The binder covers a mostly helical surface of small ribosomal subunit protein bS20 from Acidobacteriota, where positively charged side chains surround a patch of leucine, isoleucine and tyrosine. The binder is a nanobody of 116 residues. Every structure and binding change here is computed from a modelled interface, and none is measured.

Target sequence: MAKRTKSALKANRQNIKRRAHNRQMRSTLRSALKSIRASLDAKDLTGAKAALRRTVSIVDKMATKGIIHRNTAARYKSRIAGRLTKTAV

Starting nanobody: EVQLVESGGGLVQAGGSLRLSCAASGSTISTSRLGWYRQAPGKQRVVVASISSGGITDYSNSVKGRFTISRDNAKNTVYLQMNSLKPEDTAVYYCWLDDEDFEEYWGQGTQVTVSS

The two are predicted to dock like this:
């Protein structure tokens, strides 16, 4: 056989694992964004700043893994930081 | 494409009332934070009122007790009831929407002019 069947099966298993990981990372991001909004709605700036640091880590990791575009990650970071500034006023 | 269309602005005498409306399209408002900003001539745009997705309101000190923000998620609309209007309330009023992804959207604005 020109290509080994084991290589095709391994690639398929890695694709299934990759898709599951991507879904988990997107769920983690959505949960982090919800946490920031809850803190802002409660006017808890300390909680919002802590959640921002966690969200930055998540979006940077997702961009590095190609799960989201770098521009998307930059938009999340810029918008959330801006909201903290507006709320502090 | 999210669009916000303000209405209800106009000329009113001091002590009068106006109700501003902002109809949203292209996105549901149910999970969004909404607000009204205003910009007086020669001044920066500043927040007037905001309302969270859960109905928590916040007002600038200059409008507390006179203005009421409300939302109607079924009509995809946010309102600003403005009572006891003063000449210093004269401004262009902008509808503001901040969605769950922290994307901001702005209306084109509606003029409110309060004469003495």
């Amino acid at each position: 056989m020109a290509k080994r069947t084991k290589s095709a099966l391994k690639a398929n298993r890695q694709n299934i694992k990759r898709r599951a990981h991507n879904r988990q990372m997107r769920s983690t991001l959505r949960s982090a964004l919800k946490s920031i909004r809850a803190s802002l709605d409660a006017k808890d700036l300390t909680g919002a700043k802590a959640a921002l640091r966690r969200t930055v880590s998540i979006v940077d990791k997702m961009a590095t893994k190609g799960i989201i575009h770098r521009n998307t990650a930059a938009r999340y970071k810029s918008r959330i930081a801006g909201r903290l500034t507006k709320t502090a006023v | 494409e999210v669009q916000l269309v303000e209405s209800g602005g106009g000329l009113v005498q001091a002590g009068g009332s106006l109700r501003l409306s902002c109809a949203a399209s292209g996105s549901t408002i149910s999970t969004s934070r909404l607000g009204w900003y205003r910009q007086a001539p020669g001044k920066q745009r500043v927040v007037v009122a905001s309302i969270s997705s859960g109905g928590i309101t916040d007002y600038s000190n200059s409008v507390k007790g006179r203005f009421t923000i409300s939302r109607d998620n079924a009509k995809n609309t946010v309102y600003l009831q403005m009572n006891s209007l003063k000449p210093e309330d004269t401004a262009v009023y902008y509808c503001w929407l901040d969605d769950e992804d922290f994307e901001e959207y702005w209306g084109q604005g509606t003029q409110v002019t309060v004469s003495s």

Numbering runs sequentially along each chain and follows no antibody scheme. At the start, the nanobody's CDR3 loop supplies most contacts, through Phe102 and its acidic neighbours. Each round edits the best nanobody so far, called the incumbent, and is judged against it. Edited residues always belong to the binder.

Problem: Is Asp98Gln predicted to weaken or strengthen the binder's grip?

Solution: It weakens the predicted grip. Asp98 in CDR3 forms salt bridges with the target's Arg37 and Arg83, and the variant has no reliable pose. Glutamine can hydrogen bond but lacks the negative charge that probably holds the loop against these arginines.

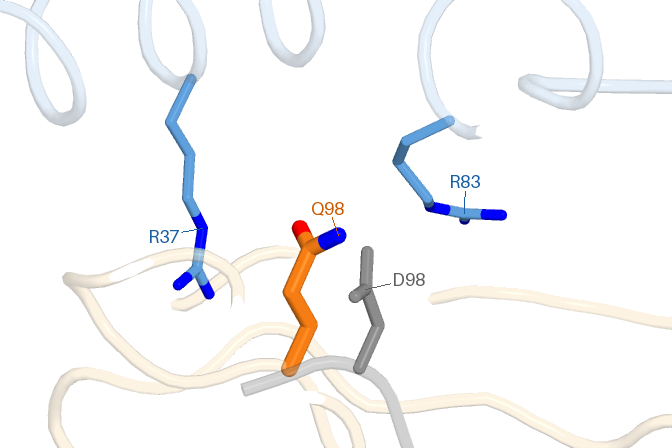
Asp98Gln is shown with the old side chain in gray, the new one in orange, and target Arg37 and Arg83 in blue. Throughout, dashed lines are the polar contacts of just the one model drawn; the text counts only contacts that most of the models share.

Problem: Is Asp101Ile likely to harm binding?

Solution: Yes, harm is predicted. Asp101 in CDR3 rests against the target's Tyr76 and hydrogen bonds to it. The variant cannot be placed with confidence, perhaps because isoleucine has no polar group on its side chain.

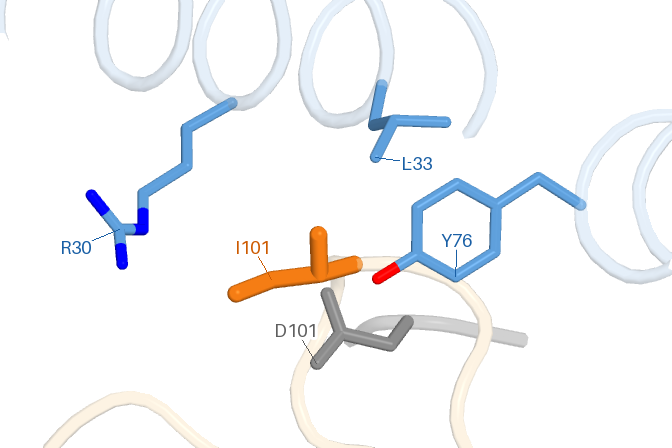
Asp101Ile is shown with target Arg30, Leu33 and Tyr76.

Problem: How would you summarise the binding consequence of Arg33Gln/Glu104Asp?

Solution: Predicted binding is reduced. Arg33 in CDR1 pairs with the target's Asp41, while Glu104 in CDR3 pairs with its Arg83 and Lys86. One edit removes a charge and the other shortens an acid's reach. The pose becomes uncertain, and either edit could be responsible.

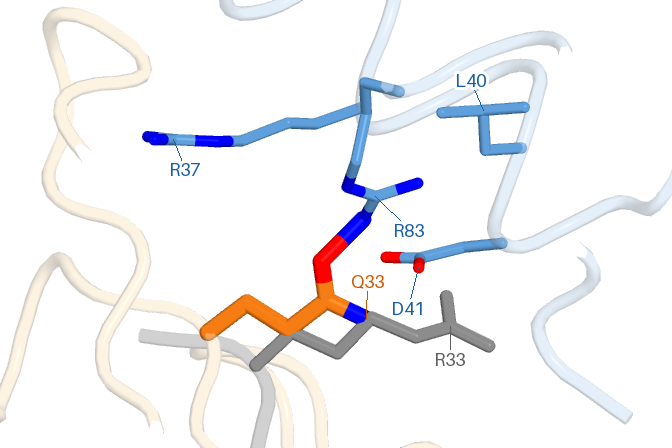
Arg33Gln is shown with target Arg37, Leu40, Asp41 and Arg83.

Problem: Does Ser53Arg/Asp101Pro loosen or tighten the modelled grip?

Solution: It loosens it in the model, leaving no dependable pose. Ser53 in CDR2 has no steady contact to lose, whereas proline removes the aspartate that bonds to target Tyr76 and restricts the backbone. An added arginine may also suit this basic target poorly, but the effects are not separated.

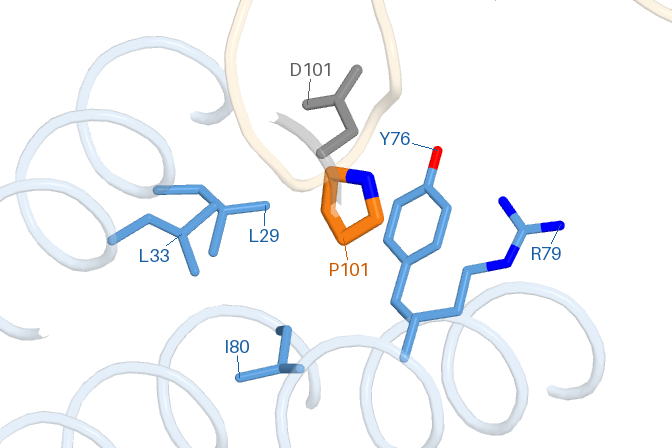
Asp101Pro is shown with target Leu29, Leu33, Tyr76, Arg79 and Ile80.

Problem: Would Phe102Val be expected to hurt binding?

Solution: Yes, a large loss is predicted. Phe102 nestles among the target's Leu33, Ile36, Arg37, Ile80 and Arg83. Valine is also hydrophobic but probably too small to span this patch, and no convincing pose emerges.

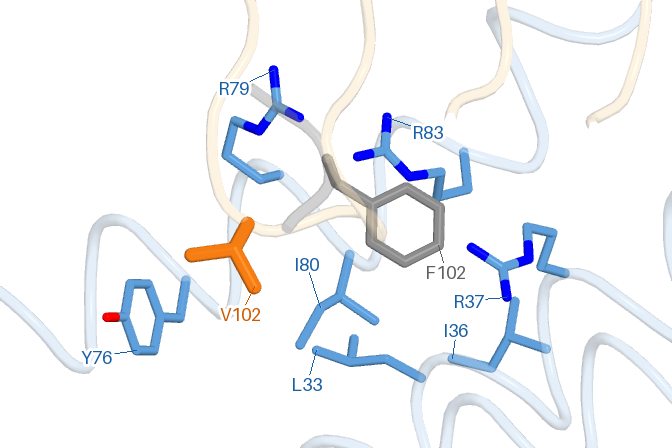
Phe102Val is shown with target residues including Leu33, Ile36, Ile80 and Arg83.

Problem: What, in brief, does Glu104Gln do to binding?

Solution: It reduces predicted binding. Glutamine keeps roughly the shape of glutamate but cannot form its salt bridges with target Arg83 and Lys86. The variant's placement is uncertain, which suggests that the charge helps in the starting pose.

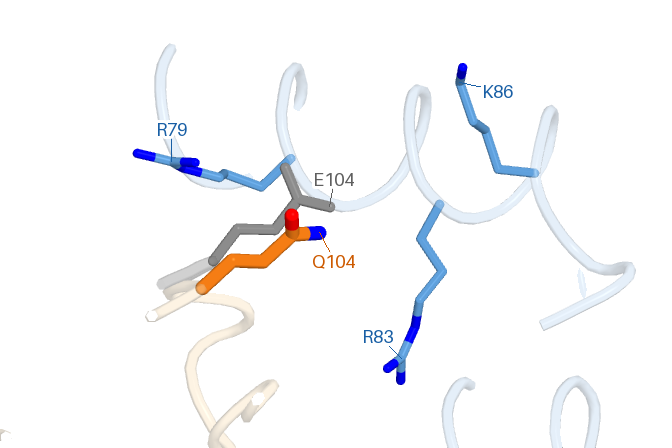
Glu104Gln is shown with target Arg79, Arg83 and Lys86.

Problem: Should Phe102Ile weaken or strengthen the hold on the target?

Solution: It weakens the computed hold and gives no trustworthy pose. Like valine, isoleucine offers a branched chain in place of a broad ring, so the patch around target Ile80 seems to need more than hydrophobicity alone.

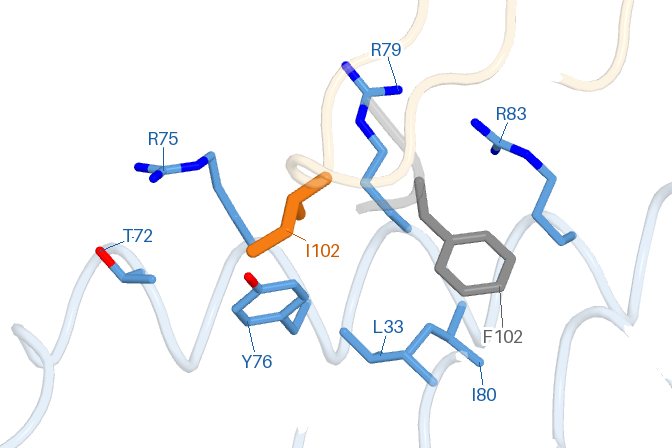
Phe102Ile is laid onto the earlier design's pose, with target residues including Leu33, Tyr76, Ile80 and Arg83.

Problem: Is Ile56Leu/Glu103Arg likely to be harmful?

Solution: No, it is predicted to help, and this variant replaces the starting design as the incumbent. In CDR2, Leu56 rests on target Asp41, which isoleucine only grazes. In CDR3, position 103 trades a salt bridge with target Arg75 for packing against target Arg79, despite their like charges. Binder Phe102 also reaches that arginine, while target Arg37 exchanges its bonds to binder Asp98 and Asp99 for a backbone hydrogen bond with Glu100. Neither edit can take sole credit.

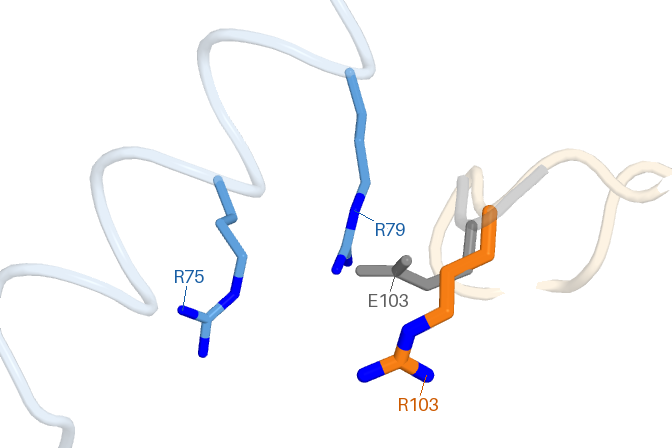
Glu103Arg is shown with target Arg75 and Arg79.

Problem: What is the binding consequence of Tyr59Gly/Arg103Leu?

Solution: Predicted binding is greatly reduced. Leu103 still lies against target Arg79, although binder Phe102 no longer does, and position 59 in CDR2 has no steady contact before or after. These contacts hardly explain so large a loss. Glycine may loosen the nanobody's structure, or the arginine may matter in itself.

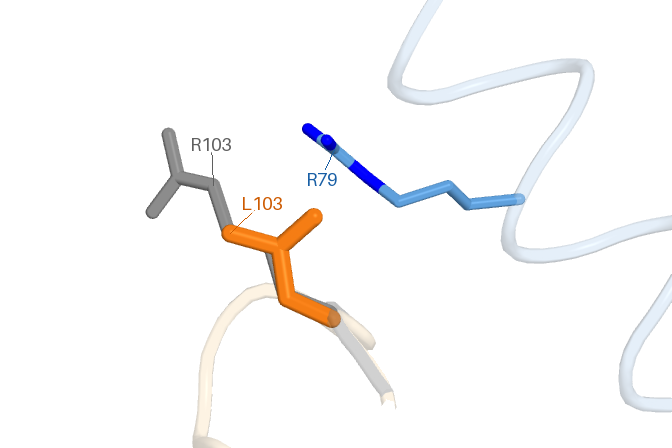
Arg103Leu is shown with target Arg79.

Problem: Does Asp101Tyr weaken or strengthen the grip?

Solution: Neither, as the predicted grip is essentially unchanged, and the incumbent stays. Tyrosine loses the hydrogen bond to target Tyr76 but still touches it, keeps a backbone hydrogen bond to target Arg79, and reaches the target's Arg30 and Leu33. The wider packing may offset the lost bond.

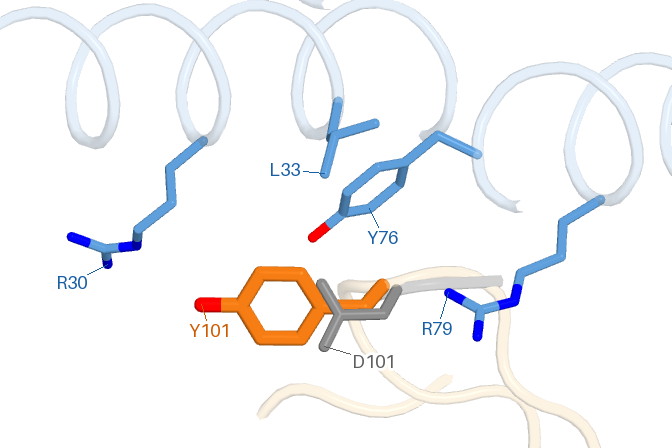
Asp101Tyr is shown with target Arg30, Leu33, Tyr76 and Arg79.

Problem: Is Asp98Pro/Phe102Ser likely to damage binding?

Solution: Yes, the predicted damage is severe, with no settled pose. The edits remove both a salt bridge to target Arg83 and the ring covering the hydrophobic patch. Both losses plausibly contribute.

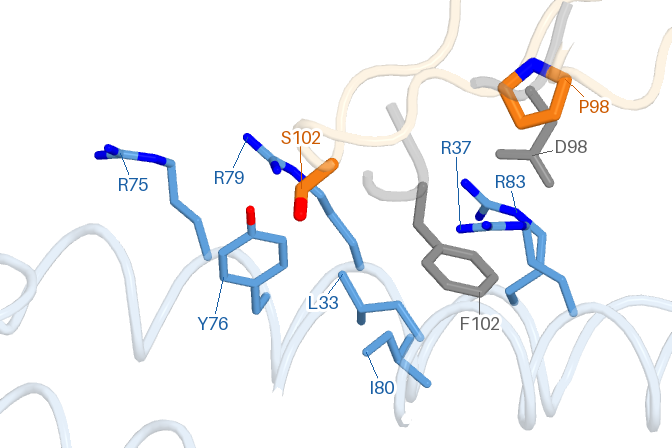
Asp98Pro/Phe102Ser is laid onto the earlier design's pose, with target residues including Arg37, Ile80 and Arg83.

Problem: How would you sum up the effect of Asp98Phe?

Solution: Computed binding falls sharply, and the binder cannot be placed reliably. Asp98 forms a salt bridge with target Arg83 in the incumbent. As with glutamine, the missing charge is a likely cause, and the ring's bulk may add to it.

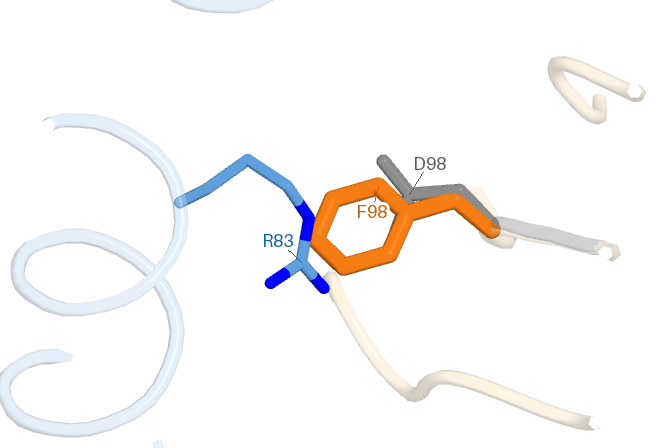
Asp98Phe is laid onto the earlier design's pose, with target Arg83.

Problem: Will Phe102Trp loosen or tighten the predicted grip?

Solution: It tightens the predicted grip greatly and gives a new incumbent. Tryptophan keeps the target's Arg37, Arg79, Ile80 and Arg83, leaves its Leu33 and Ile36, and gains its Tyr76. The backbone hydrogen bond moves from target Arg83 to Arg79. The larger ring probably suits a hydrophobic site lined with arginines, which can lie against aromatic faces. The pose also shifts, so that target Arg83 meets binder Arg33 and parts from binder Asp98.

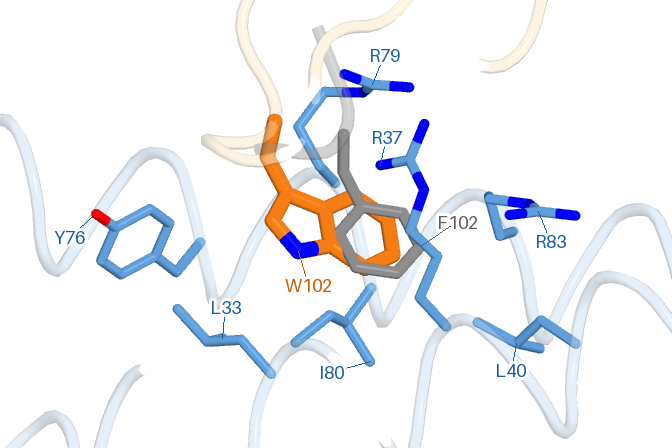
Phe102Trp is shown with target residues including Arg37, Tyr76, Arg79, Ile80 and Arg83.

Problem: Would Arg33Gln/Asp98Arg be expected to harm binding?

Solution: Yes, the expected harm is large, and no firm pose is found. In the shifted incumbent, Arg33 leans on target Arg83, and Asp98 bridges target Arg37 and Arg79. Reversing the charge between two arginines probably causes repulsion, though Arg33Gln may share the blame.

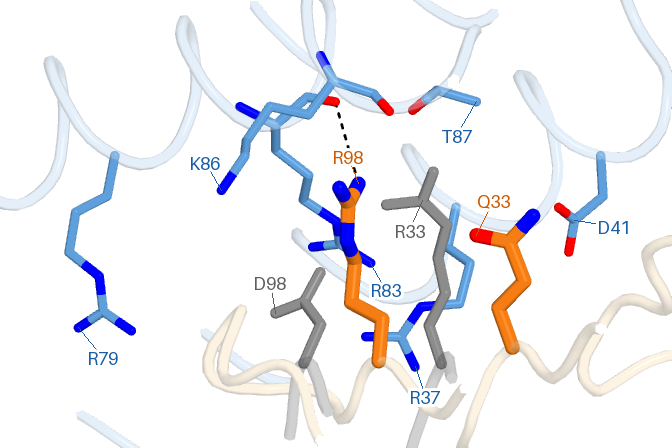
Arg33Gln/Asp98Arg is shown with target residues including Arg37, Asp41, Arg79 and Arg83.

Problem: What does Ser32Trp mean for binding?

Solution: Predicted binding is about the same, and the edit is not kept. Ser32 in CDR1 only brushes target Arg37, and tryptophan finds no lasting partner. Binder Leu56 gains contact with target Asp41, without evident benefit.

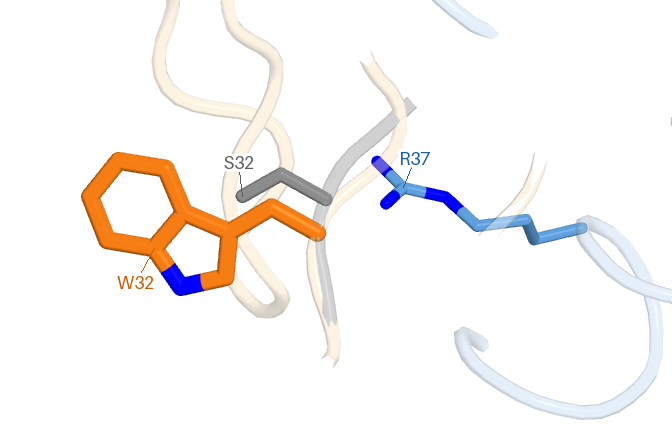
Ser32Trp is shown with target Arg37.

Problem: Does Glu104Ile weaken or strengthen the binder's hold?

Solution: It strengthens the modelled hold and is carried forward. Glu104 now pairs with target Arg79, no longer with its original partners. Isoleucine gives up that salt bridge, stays against the arginine and adds target Val89. This nonpolar contact, in a changed pose, may explain why losing the charge helps here when Glu104Gln does not.

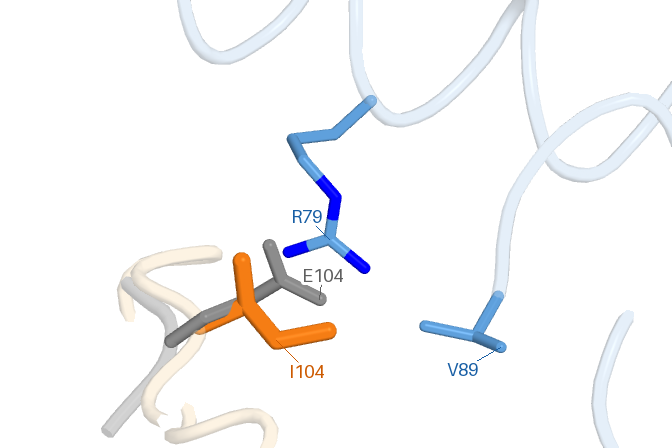
Glu104Ile is shown with target Arg79 and Val89.

Problem: Is Arg33Lys likely to impair binding?

Solution: Yes, a large loss is predicted. Lysine keeps the salt bridge to target Asp41 but loses the packing on target Arg83. Binder Asp58 also stops resting on target Lys43, and binder Ile104 leaves target Arg79 and Val89. Charge alone seems insufficient: arginine's flat end group can stack on another arginine and may brace the interface.

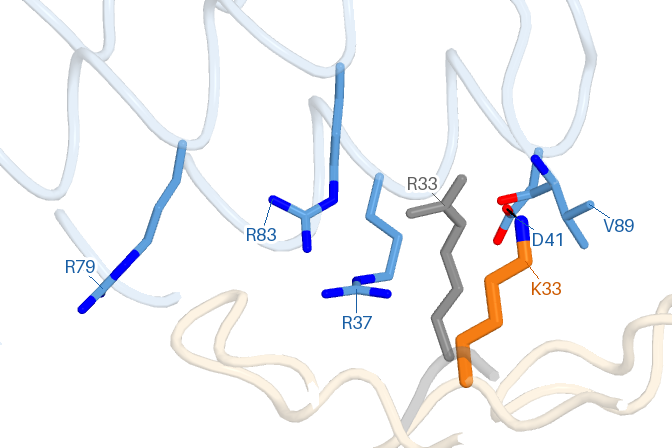
Arg33Lys is shown with target Arg37, Asp41, Arg79, Arg83 and Val89.

Problem: How would you summarise the effect of Arg33Glu?

Solution: Modelled binding is much reduced, with no credible pose. Glutamate removes the arginine that packs against target Arg83 and probably repels target Asp41, the former salt bridge partner.

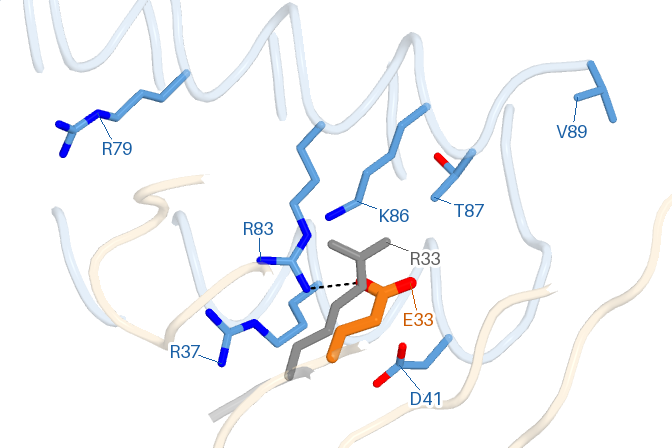
Arg33Glu is shown with target residues including Arg37, Asp41, Arg79 and Arg83.

Problem: Is Arg103Phe expected to weaken or strengthen the grip?

Solution: It greatly weakens the expected grip, so the incumbent stands. Arg103 now lies against target Arg75 despite their like charges, and the variant has no clear placement. A long, flexible, polar side chain may suit this spot, but the contacts do not explain the size of the loss.

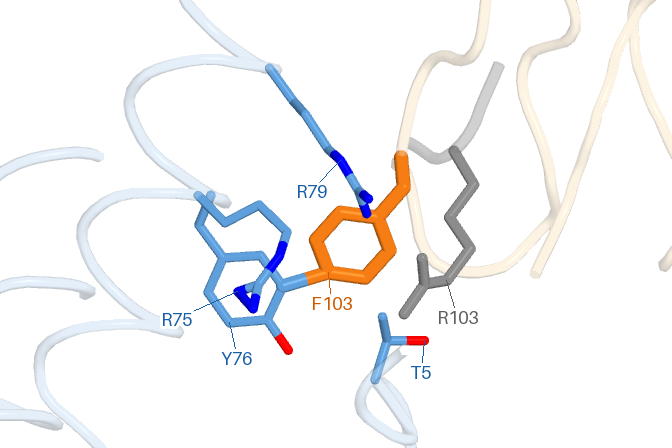
Arg103Phe is shown with target Thr5, Arg75, Tyr76 and Arg79.

The best design overall is Ile56Leu/Phe102Trp/Glu103Arg/Glu104Ile, which has a confidently modelled interface and is predicted to bind far better than the start.

Final nanobody: EVQLVESGGGLVQAGGSLRLSCAASGSTISTSRLGWYRQAPGKQRVVVASISSGGLTDYSNSVKGRFTISRDNAKNTVYLQMNSLKPEDTAVYYCWLDDEDWRIYWGQGTQVTVSS

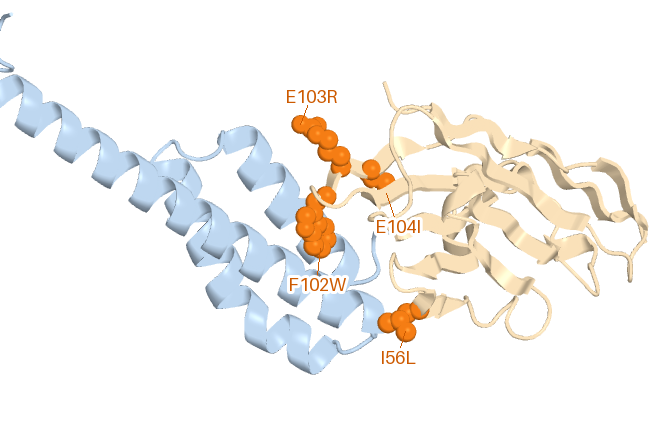
The final complex is shown with the target in pale blue, the binder in pale orange and the side chains that differ from the start as orange spheres.

The predictions favor a large aromatic at binder position 102, with tryptophan the best tried, set against the target's Tyr76, Ile80 and surrounding arginines. They also favor binder Asp98 between target Arg37 and Arg79, and binder Arg33 reaching target Asp41 and Arg83. In this pose, binder position 104 benefits from a nonpolar isoleucine beside target Val89. The binder's Leu56 and Arg103 improve the prediction as a pair, and its position 101 accepts aspartate or tyrosine against target Tyr76.

The changes to avoid in the binder, by these predictions, are small or branched side chains at 102, loss of the acid at 98, isoleucine at 101, phenylalanine at 103, and replacement of Arg33, even by lysine. Although this surface is positively charged, the models favor well-placed acids combined with close packing against its arginines over simply making the binder more negative.